# Fitting a minibinder to the BRD9 bromodomain

How do you grip a surface that is both greasy and polar? This site on the bromodomain of human bromodomain-containing protein 9 (BRD9) is built largely of loops, where backbone groups and charges lie among prolines and aromatic rings. Covering the rings releases water, but covering their polar neighbors costs hydrogen bonds.

The target sequence: NESTPIQQLLEHFLRQLQRKDPHGFFAFPVTDAIAPGYSMIIKHPMDFGTMKDKIVANEYKSVTEFKADFKLMCDNAMTYNRPDTVYYKLAKKILHAGFKMMSKQ

Our starting minibinder, 92 residues long: MSELERLKEEFRALAASGDASPEELLDVYNRMRDAHFAEFKAELRASGEADEDDEEEFSEEIVRRLREYARELYEDYGREMERLYREALRRQ

Every structure and effect on binding here is a prediction model's educated guess, not a measurement. Each trial edits the binder that is the running best and is compared with it, and only improvements are carried forward.

## Helix 2 and its partners

Are D34N, S47A and E82L likely to make the binder stickier? No, binding is predicted to be about unchanged, so the starting design stays. Binder N34 preserves the aspartate's hydrogen bond to the backbone of target V86. Binder L82 removes a negative charge near target D32, but trades a bond to the backbone of target G37 for contact with target P36, changes that may cancel. Binder position 47 has no lasting partner.

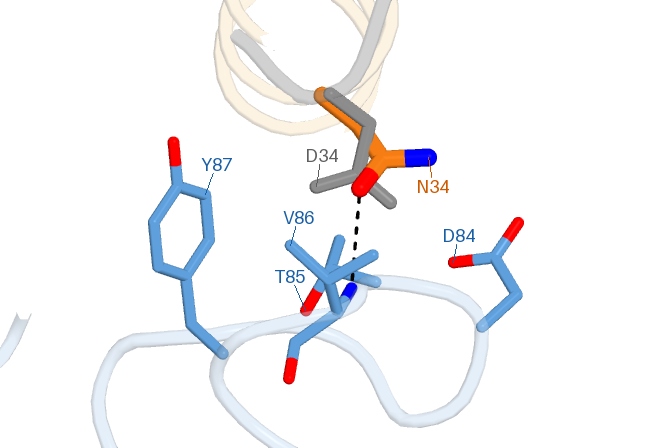
D34N beside target D84, T85, V86 and Y87, with the old side chain gray, the new one orange and target residues blue. Here and below, any dashes link polar atoms that lie close in one sampled model; the text counts only contacts that most of the models share.

Should L26F, D27A and N30Q gain or lose affinity? They are predicted to gain it, and all three enter the running best. Binder Q30, longer than asparagine, hydrogen-bonds to the backbone of target Y80 as well as R82. Binder F26 rests against target Y80, though it leaves target I41. Binder A27 gives up a salt bridge with target R82 but also removes a charge near target D84. Longer reach, aromatic packing and reduced repulsion could each contribute.

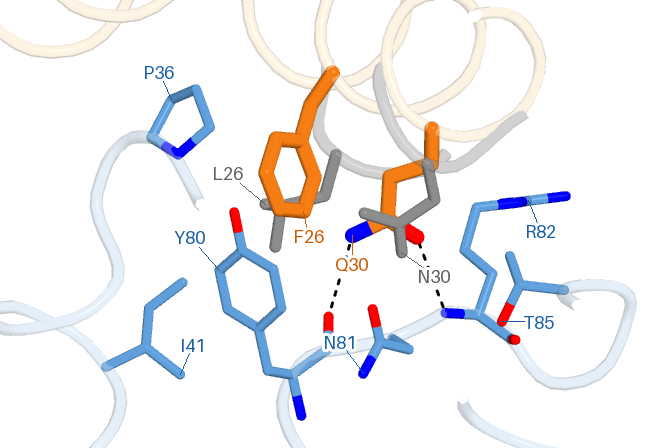
N30Q and L26F among target P36, I41, Y80, N81, R82 and T85.

After R33L and D34A, would you say the binder attaches better? No, it is predicted to attach far less well, and both edits are dropped. Binder R33 had bonded to target N81 and lain against target Y87, while binder D34 bonded to the backbone of target V86. Neither new side chain can hydrogen-bond, which may be why the variant cannot be placed reliably. We cannot divide the blame.

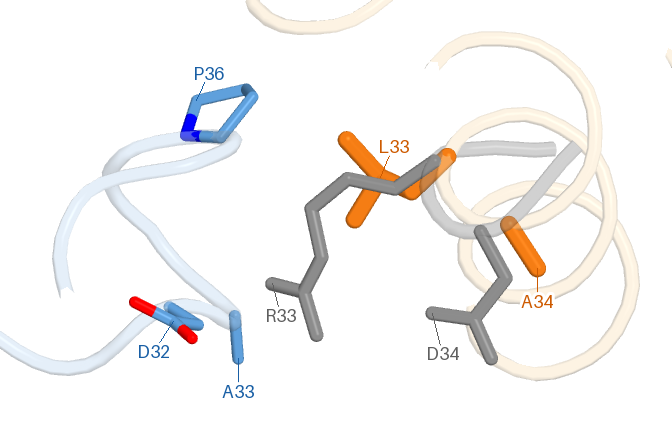
R33L and D34A, with the old binder laid onto the new pose, near target D32, A33 and P36.

Can we expect a stickier binder from D34N, E52D and V63K? No, predicted binding hardly moves, and the running best stands. Binder N34 again holds the backbone of target V86, and binder position 52 has no stable contact. Binder K63 reaches target H23 in addition to G24, but binder Q30 and R67 each lose a bond to the target backbone, perhaps offsetting the added packing.

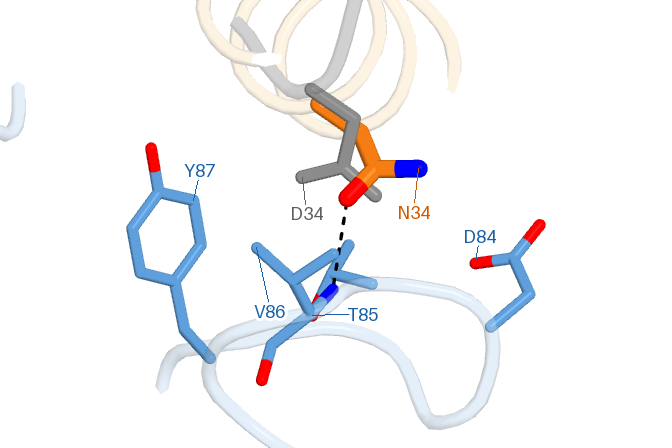
D34N next to target D84, T85, V86 and Y87.

Which way does affinity go with D34N and A70Q? It is predicted to rise greatly, and both edits are kept. Binder A70 only grazed target I34, whereas glutamine sits against it and hydrogen-bonds to target Y87. Binder N34 retains its backbone bond, and binder F26 and F37 pick up target I41 and V86, respectively. Glutamine plausibly fills unused space while offering a polar tip, although no trial tests it alone.

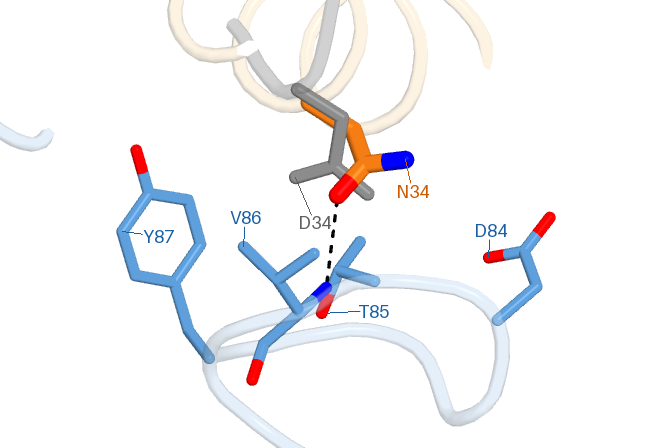
D34N with the target stretch from D84 to Y87.

## Helix 3 and the loop before it

Does the binder hold on better after H36N, V63K, Y69R and M81F? No, it is expected to hold about as before, so none is retained. At binder position 63, valine lay against target F28, while lysine turns to target H23 and G24. Binder F81 covers target P36 as methionine did, and binder positions 36 and 69 make no sustained contact. Binder R67 loses its hold on target F28, P29 and I34, possibly balanced by a new bond from binder R33 to the backbone of target I34.

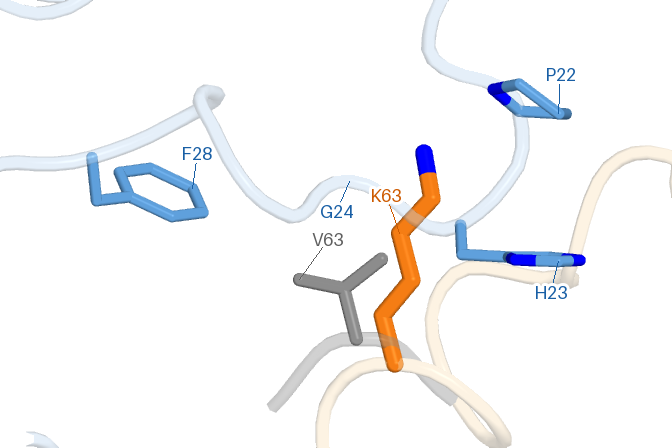
V63K near target P22, H23, G24 and F28.

Might E55D, E68A and M81F make it stickier? No, the prediction is essentially unchanged, and so is the running best. Either acid at binder position 55 merely brushes target P22 and K93, binder position 68 has no regular partner, and binder F81 again meets target P36. Elsewhere, binder Q30 and R33 gain bonds to the target backbone while binder R67 loses its own, which looks like an even exchange.

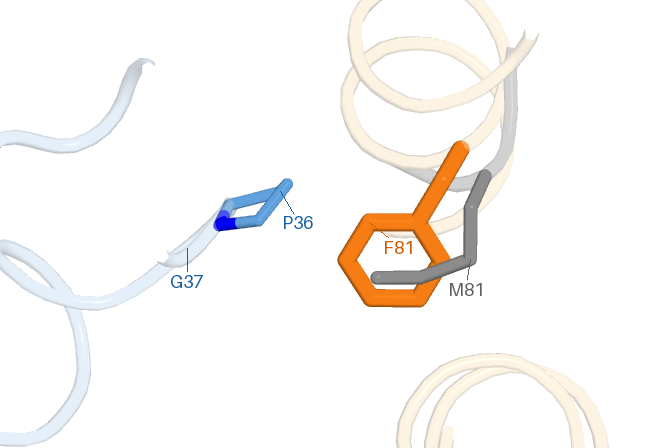
M81F beside target P36 and G37.

Do E57L and V63T gain affinity or lose it? They are predicted to lose it, and are discarded. Binder L57 adds target R19 to its contact with P22, but binder T63 only skims target F28, where valine had packed. Binder Q70 also loses its bond to target Y87. A hydroxyl may suit the F28 ring less than a methyl does, yet lysine left that ring without evident cost, so the lost packing is an incomplete explanation.

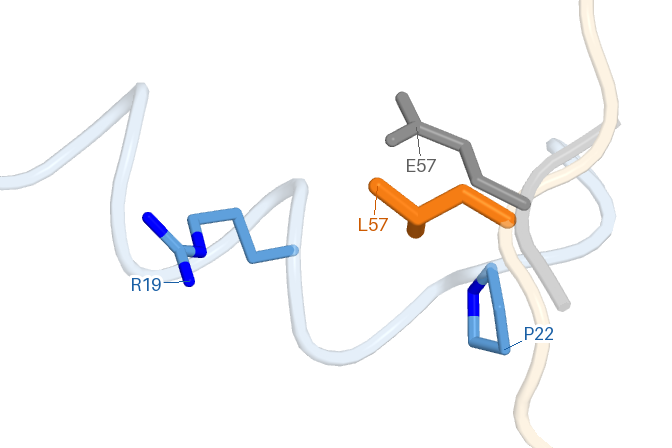
E57L beside target R19 and P22.

Is attachment any better with just H36N and V63K? No, it is modelled as much the same, and we keep neither. Binder N36 finds no lasting partner, and binder K63 again swaps target F28 for H23 and G24. Binder R67 releases target F28 and P29 as binder R33 bonds to the backbone of target I34. Since the version with Y69R and M81F fared alike, that pair seems to add little in this setting.

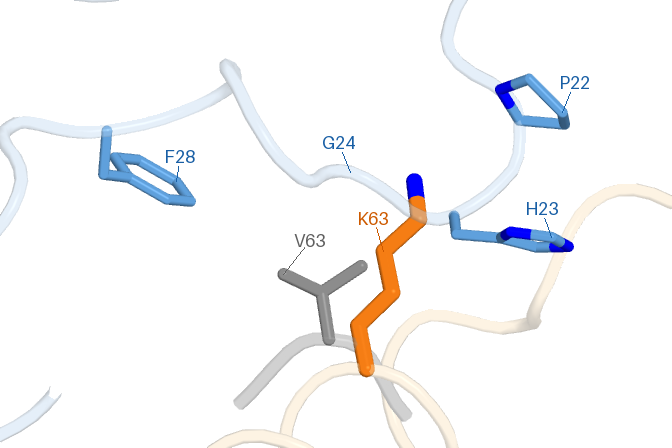
V63K among target P22, H23, G24 and F28.

Are E57P, V63K and M81F likely to add stickiness? No, predicted binding is far weaker, and the set is rejected. Binder P57 still touches target P22, binder F81 stays on target P36, and binder K63 makes its familiar shift, with binder R67 again letting go of target F28 and P29. Similar changes were tolerated before, so the contacts do not explain the fall. Perhaps a proline-stiffened loop accommodates the lysine poorly.

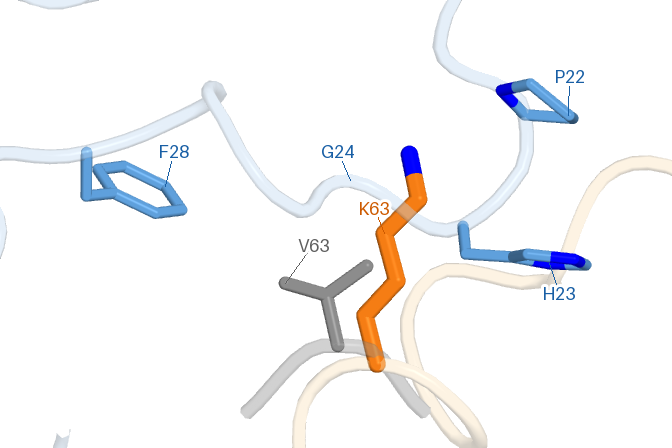
V63K shown with target P22, H23, G24 and F28.

What happens to affinity with E55D, E57P, Y69R and M81F? It is predicted to rise, making this the running best. Binder D55 and P57 only brush target P22, binder R69 has no stable partner, and binder F81 lies on target P36. Binder Q30 settles against target Y80 and N81 and regains its bond to the backbone of target R82, though binder Q70 loses its bond to target Y87. Proline is evidently acceptable in this combination, which keeps binder V63, but no single edit can claim the gain.

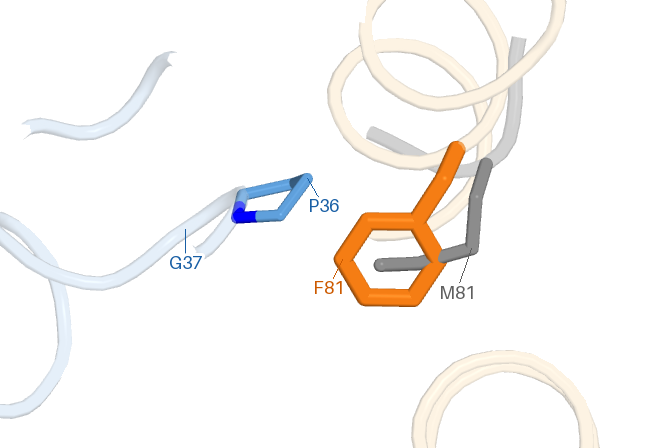
M81F with target P36 and G37.

## Where both helices meet the target loops

Would A27W, R31D, N34L and E82V help the binder attach? No, computed attachment is far poorer, and none is kept. The variant has no dependable placement, so we reason from what was removed. Binder N34 and E82 had bonded to the backbones of target V86 and G37, respectively, which leucine and valine side chains cannot do. Binder W27 might also crowd target R82, while R31D reverses a charge beside it.

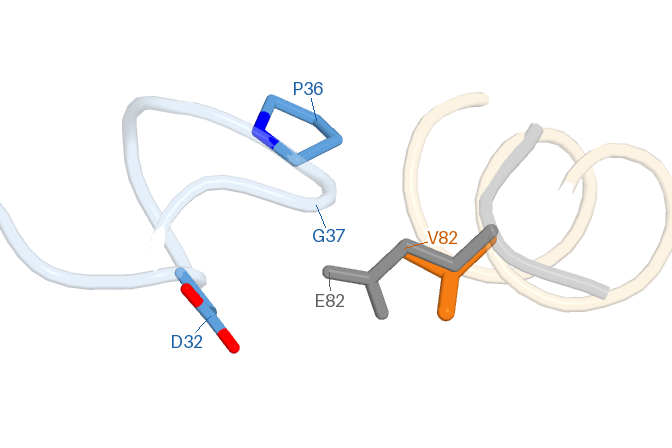
E82V near target D32, P36 and G37.

Do you expect a gain or a loss from Q30E and Q70G? The prediction is a large loss of affinity, so both glutamines stay. Again no trustworthy complex emerges. Glutamate lacks the amide hydrogens that binder Q30 can donate to the backbone of target Y80 and R82. Glycine removes the side chain resting on target I34 and may loosen the binder's helix. Either edit could be responsible.

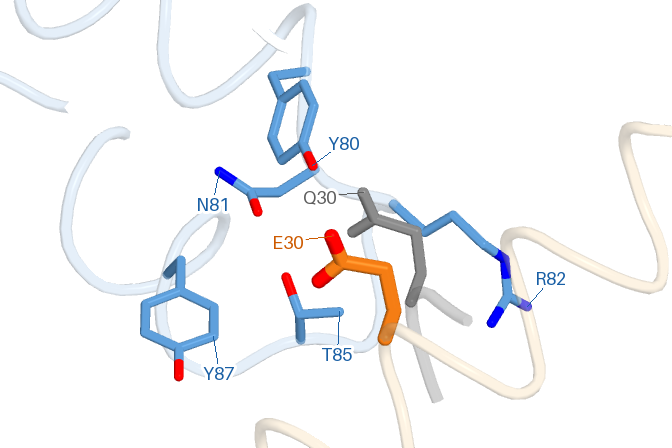
Q30E among target Y80, N81, R82, T85 and Y87.

Will D19T, E72G and E82L make the binder stickier? Yes, slightly, according to the prediction, and all three are carried forward. Binder positions 19 and 72 have no persistent contacts. Binder L82 only grazes target G37 and M40, giving up a backbone bond but removing the like charge near target D32. Less repulsion may help, although E82L earlier belonged to a set that made no difference.

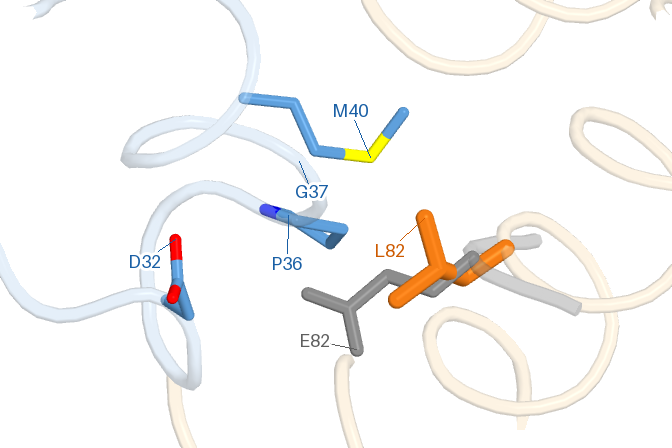
E82L beside target D32, P36, G37 and M40.

After Y29F and G48D, does the binder attach better than before? No, it is predicted to attach far less well, and both are set aside. Binder F29 meets target P36 just as tyrosine did, and binder position 48 makes no lasting contact either way, so the contacts offer no explanation. The tyrosine hydroxyl or the loop glycine's flexibility might matter, but this trial cannot separate them.

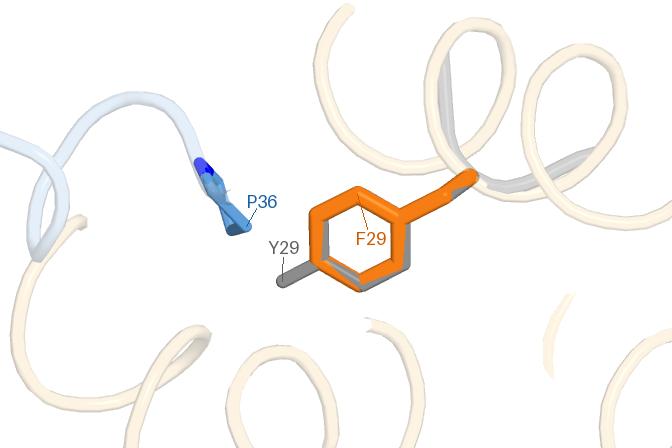
Y29F beside target P36.

## The whole interface

The overall best is the design that received D19T, E72G and E82L, on top of L26F, D27A, N30Q, D34N, E55D, E57P, Y69R, A70Q and M81F. It is predicted to bind far better than the start, with a confidently modelled interface.

Its sequence: MSELERLKEEFRALAASGTASPEELFAVYQRMRNAHFAEFKAELRASGEADEDDDEPFSEEIVRRLRERQRGLYEDYGREFLRLYREALRRQ

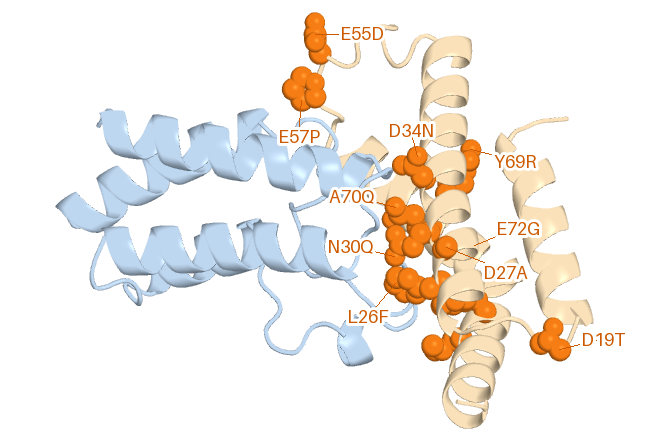
The final complex, with the target pale blue, the binder pale orange and side chains that differ from the start as orange spheres.

So what does this target want? The predictions favor hydrogen-bonding side chains long enough to reach its polar groups. Binder Q30 and N34 offer amides to the target backbone at Y80, R82 and V86. Binder R33 bonds to target N81 and the backbone of I34, while binder Q70 spans target I34 and Y87. Binder F58 and R67 add bonds to the target backbone at P22 and P29, though the latter seems expendable.

Around these, the predictions favor aromatic packing: binder F26 on target I41 and Y80, binder F37 on target H23, F25 and V86, binder Y29, Y74 and F81 around target P36, and binder Y85 on target M40. Methionine also serves at binder position 81, as does aspartate at 34, and acids appear unnecessary at 27 and 82.

The cautions all come from grouped edits. In the binder, the predictions argue against hydrophobic replacements at 33 and 34, an acid at 30 with glycine at 70, L57 with T63, P57 with K63 and F81, and F29 with D48.